The target is a carrier domain-containing protein from Myxococcota.

Target sequence: MSDSDLREKLREIIAEVSEVDEIPDETPFKELGIDSMMAIEIVAEVERTFKLSIPEDELKKMTHFTAVYDLVKSKLAAAA

Starting minibinder sequence: SLLKRRRLEKLKRKIRIFVKKLLEWLAAAGKSPEDEAAVHDIVDQIMEAIPNAEPGDDLGELYRFANAKANEILAIRSQ

Nothing here rests on a binding experiment: every structure and every outcome is a prediction.

We begin with N71H, on the binder's third helix, which is predicted to weaken binding greatly. The asparagine hydrogen-bonds to the target's S36, whereas histidine hardly reaches it, and the binder's N67 also stops resting against target M37. A small polar group seems to fit here. The starting design remains the reference, our best so far and the basis for the next mutation.

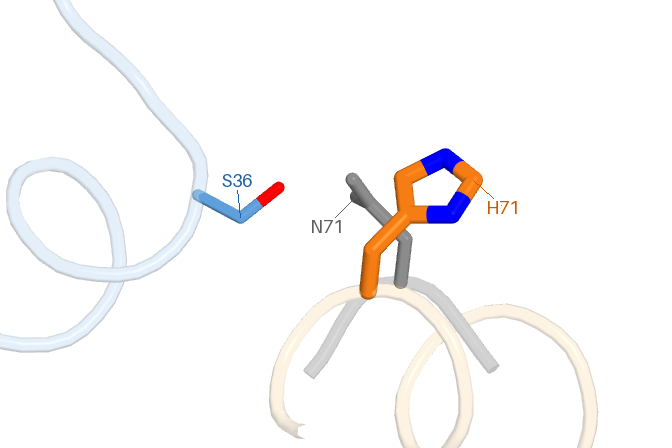
N71H, with the old side chain in gray, the new one in orange and the target's S36 in blue. Only one of the repeated predictions is pictured each time, with dashes for its possible hydrogen bonds; the description keeps to bonds found in a majority of the models.

R77L, further along that helix, comes out far ahead in the prediction. Arginine lies against the target's E56 and forms a salt bridge with it; leucine keeps the contact without the charge pairing. Exposed salt bridges can be worth little, and leucine has less flexibility to lose, but the contacts alone don't explain so large a gain. We carry L77 forward in the new reference.

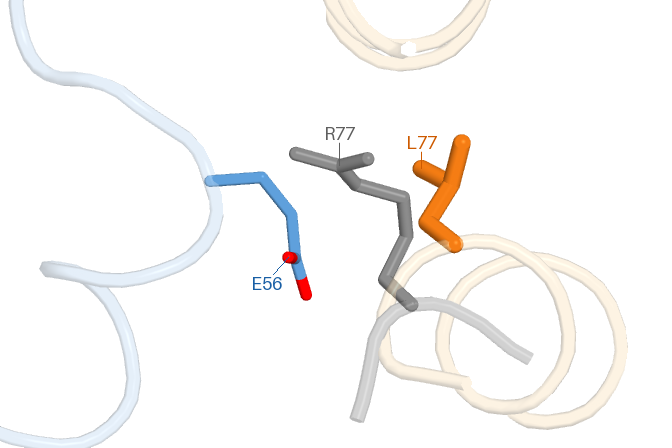
R77L beside the target's E56.

A66I is predicted to be deleterious. Both side chains meet target M37 from the third helix, but the binder's K14 loses a hydrogen bond to the backbone of target V17. Alanine may already fill the available space.

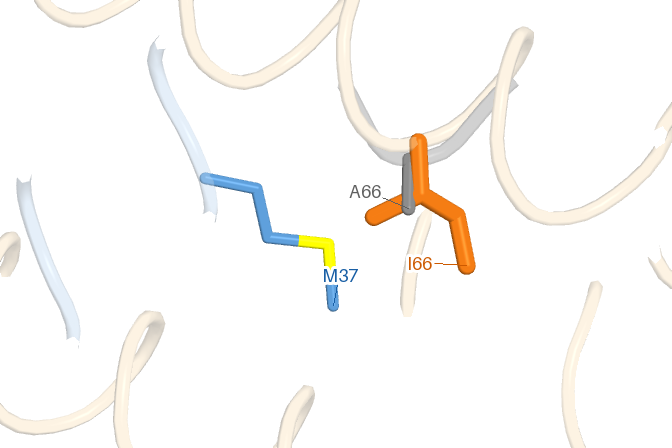
A66I with the target's M37.

On the first helix, L22W is expected to give a much weaker binder. Tryptophan touches target I40, as leucine does, but its surroundings shift. Binder K14 gains packing against target E41 and loses its bond to V17, while binder K21 and L74 part from target A44 and I40, respectively. The large ring probably crowds the interface.

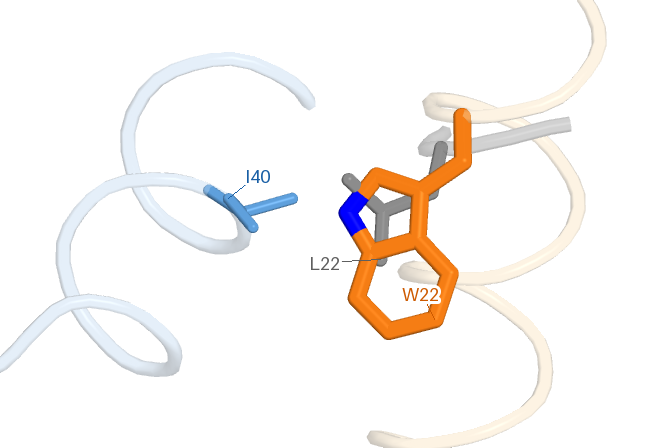
L22W next to the target's I40.

K14N, also on the first helix, comes out behind in the prediction. Lysine makes a salt bridge with target E41 and the hydrogen bond to the V17 backbone. Asparagine merely rests against E41, and binder A66 loses touch with target M37. This acidic spot appears to prefer a long, positive side chain.

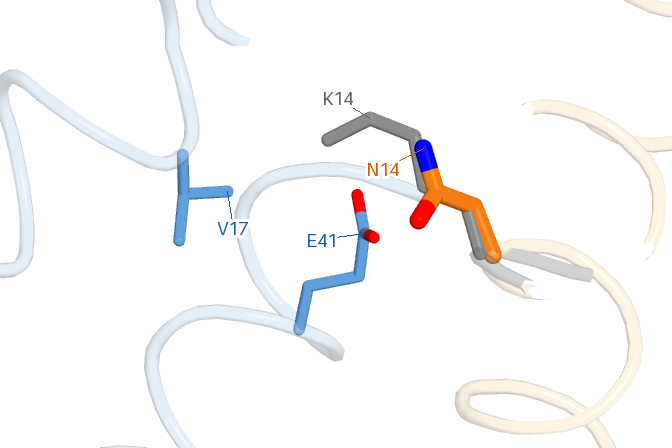
K14N with target residues V17 and E41.

Back on the third helix, A66V is predicted to weaken binding. Valine still contacts target M37, but binder K14 and K21 lose their links to target V17 and A44. Valine and isoleucine are both bulkier than alanine and less suited to a helix, so either property could account for the two results.

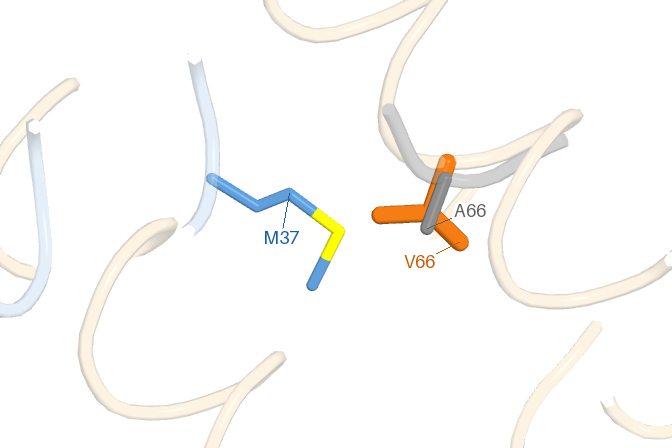
A66V beside the target's M37.

The next trial, K21N, is predicted to be severely damaging. From the first helix, lysine lays its hydrocarbon stem along target I40, A44 and E47 and pairs its charge with E47. The mutant cannot be placed on the target reliably, so we can't describe its contacts. Presumably a short, neutral side chain does neither of lysine's jobs.

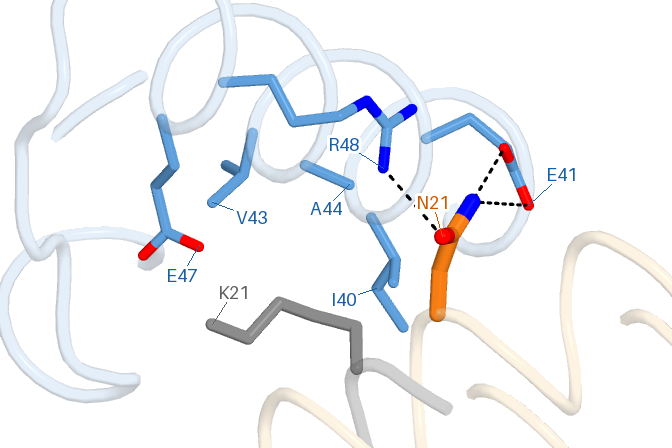
K21N with target residues I40, E41, V43, A44, E47 and R48.

F18Y, a turn earlier, is predicted to be neutral. Either ring sits against target M37 and I40, and the added hydroxyl finds no new partner. The reference keeps phenylalanine.

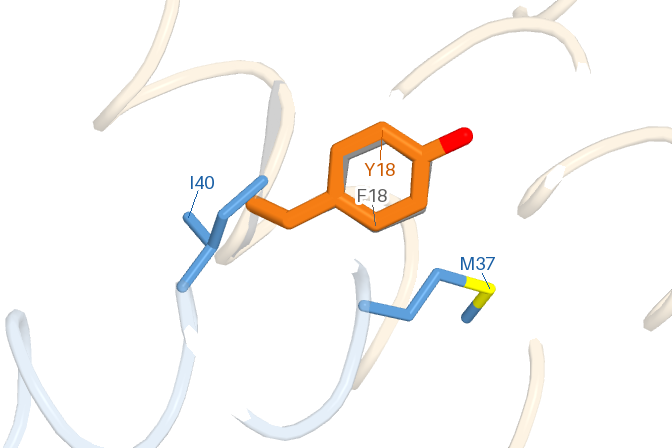
F18Y with the target's M37 and I40.

N71Y comes out behind in the prediction. Tyrosine leans on target S36 without replacing asparagine's hydrogen bond, and binder N67 loses its own bond to the S36 backbone. Together with the histidine trial, this suggests that the serine needs a well-placed polar partner more than a ring to cover it.

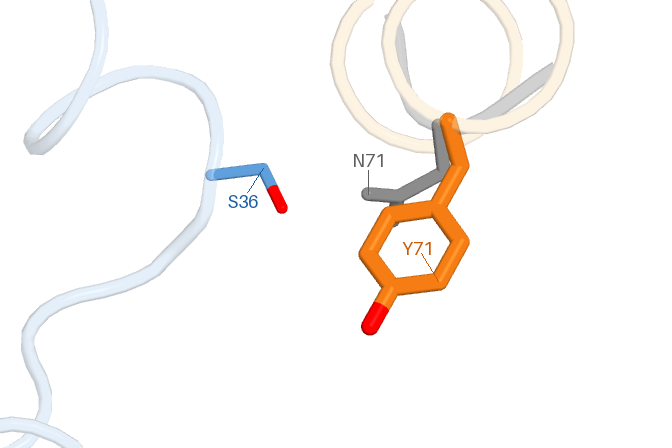
N71Y next to the target's S36.

One residue back, A70K is predicted to be deleterious. Alanine only grazes target M37 and I40, while lysine contacts both and hydrogen-bonds to S36. However, binder L22, A66 and N67 lose their packing against target I40, M37 and D35, respectively. The longer side chain seems to win its contacts at its neighbours' expense.

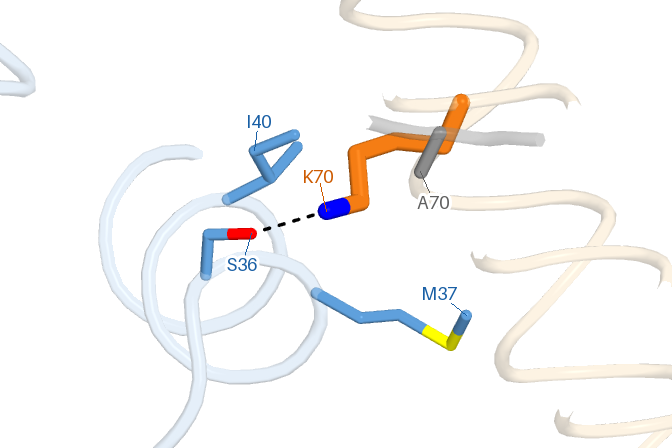
A70K with target residues S36, M37 and I40.

W25F, on the first helix, is predicted to weaken binding sharply. Tryptophan spans target I40, V43, P55, E56 and L59, and hydrogen-bonds to the backbone of I54. Phenylalanine, smaller and lacking the ring NH, keeps only P55, E56 and L59. Binder K21 also loses packing against target A44 and E47, and K14 its bond to V17. Size and hydrogen bonding may both matter, though this mutation cannot separate them.

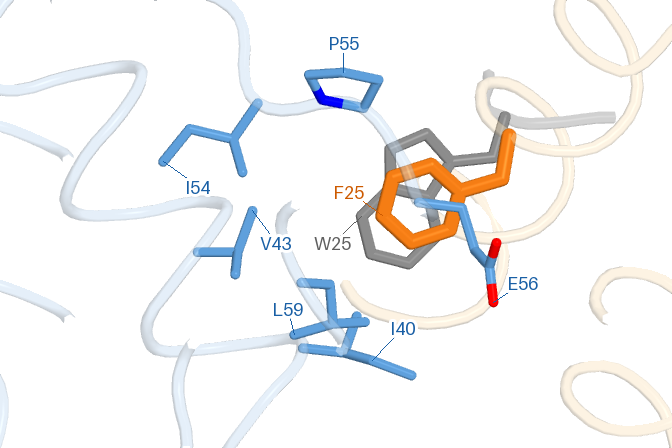
W25F among target residues I40, V43, I54, P55, E56 and L59.

Earlier in that helix, K10N is predicted to be tolerated. Lysine's salt bridge with target E19 disappears, and asparagine finds no lasting partner, so that charge pair looks dispensable. The links from binder K14 to target V17 and from K21 to A44 go too, which cautions us against blaming them for earlier outcomes. The reference is unchanged.

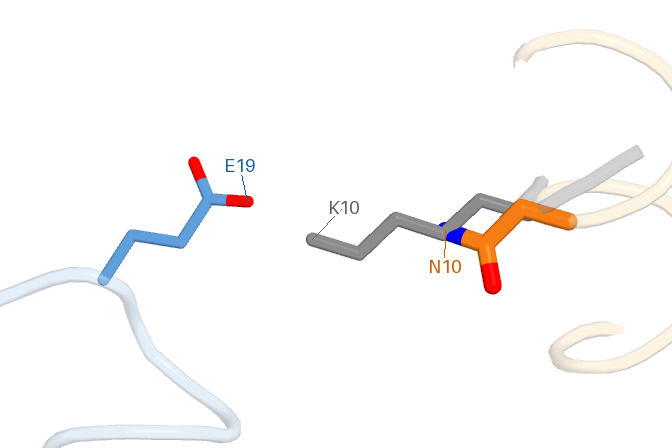
K10N with the target's E19.

L77S is expected to give a weaker binder. Serine scarcely reaches target E56, where leucine makes steady contact, and binder K21 and L74 come away from target A44 and I40. Taking arginine, leucine and serine together, we can infer a preference for a medium-sized nonpolar side chain.

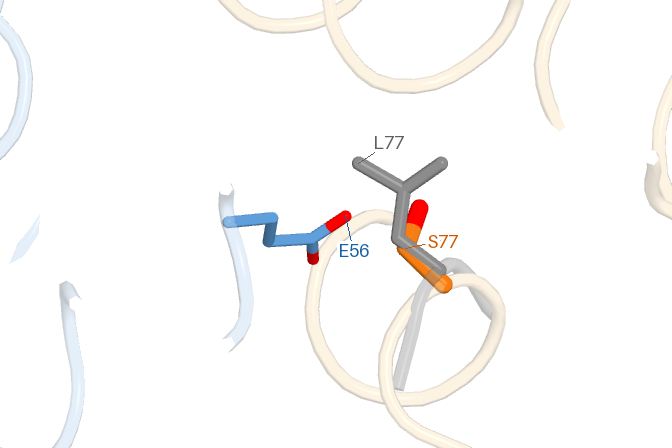
L77S beside the target's E56.

On the second helix, Q45E comes out level in the prediction. Neither residue makes a persistent contact with the target, which probably explains why the added charge matters little. Binder K14 and K21 again let go of target V17 and A44 without evident cost, and we keep Q45.

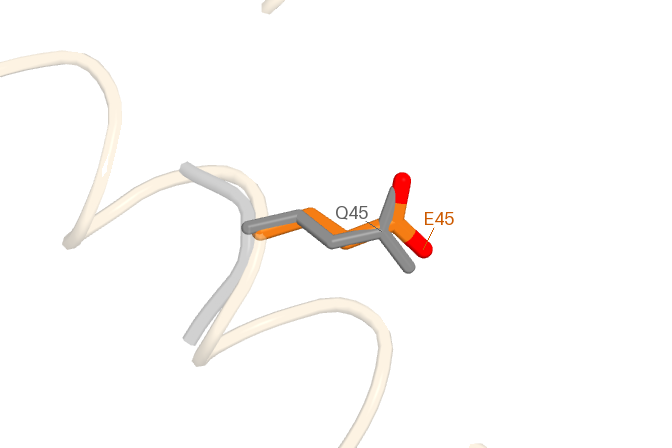
Q45E, with no target residue near enough to be drawn.

F18V is predicted to strengthen binding. Valine holds the same target partners as phenylalanine, M37 and I40, although binder K14 loses its bond to target V17. A compact hydrophobic group may settle against them more easily than either aromatic ring, but the contacts don't establish why. V18 joins L77 in the reference.

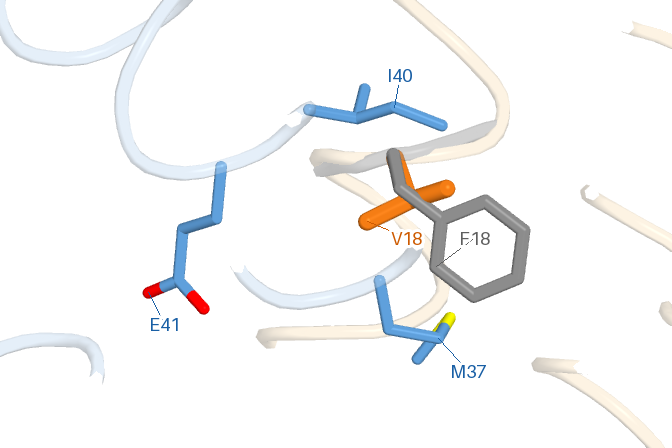
F18V with target residues M37, I40 and E41.

S78E, at the end of the third helix, is predicted to be neutral. Serine only brushes target E56; glutamate lies against it, and binder L74 gains contact with it too. Repulsion between the two acids may cancel the benefit of that packing. The reference keeps serine.

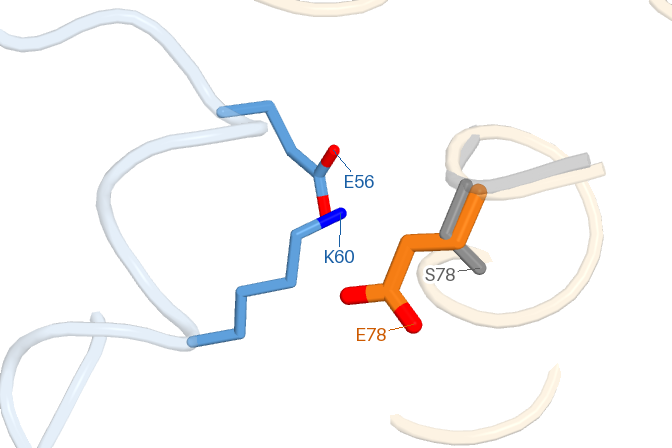
S78E with the target's E56 and K60.

Y63V, earlier in the same helix, is predicted to be tolerated. Tyrosine hydrogen-bonds to target D35 and covers both D35 and M37, while valine makes only glancing contact. Binder N67 gains a hydrogen bond to D35 and K14 regains its bond to target V17, which may compensate. The mutation is not carried forward.

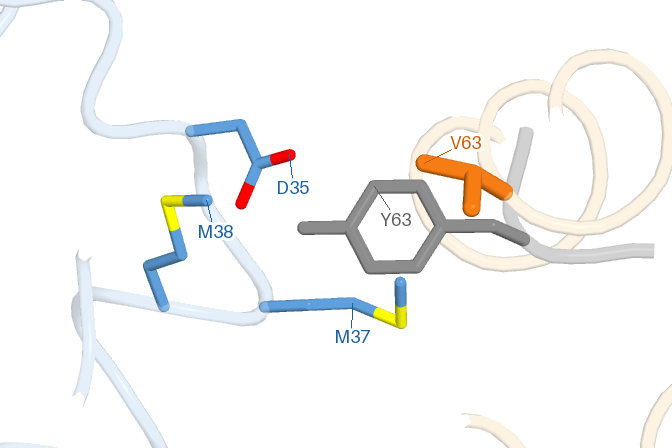
Y63V with target residues D35, M37 and M38.

The best design of the series therefore carries R77L and F18V. It is expected to be a much stronger binder than the starting design, and its interface is modelled with confidence.

Final sequence: SLLKRRRLEKLKRKIRIVVKKLLEWLAAAGKSPEDEAAVHDIVDQIMEAIPNAEPGDDLGELYRFANAKANEILAILSQ

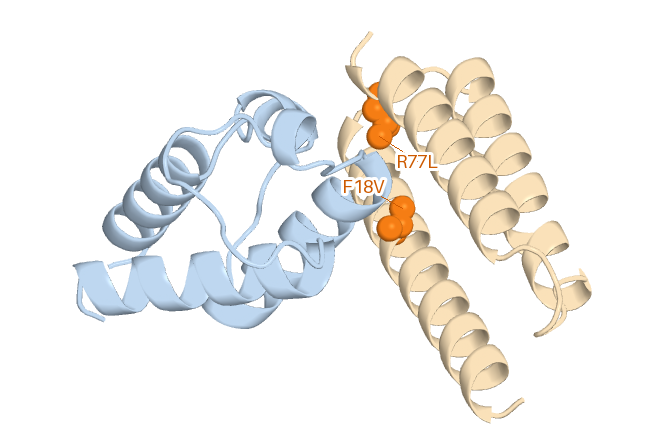
The whole final complex, with the target in pale blue, the binder in pale orange and the side chains changed by F18V and R77L as orange spheres.

So what does this target want from a binder? The predictions favor a nonpolar face over its M37 and I40, bordered by specific polar contacts. On the binder's first helix, that means tryptophan at 25 for broad packing and a backbone hydrogen bond, and lysines at 21 and 14 facing target E47 and E41. Leucine is preferred to tryptophan at 22, and valine to an aromatic ring at 18. On the third helix, the predictions favor small alanines at 66 and 70, asparagine at 71 to bond with target S36, and leucine at 77 against target E56. Binder N67 and L74 also contribute contacts, though no trial tests them directly.

Positions 10, 45, 63 and 78 each tolerate the one substitution tried. What the predictions disfavor is added bulk at 22, 66 or 70, a ring at 71, shorter side chains at 14, 21 or 25, and arginine or serine at 77, even though arginine offers a salt bridge there.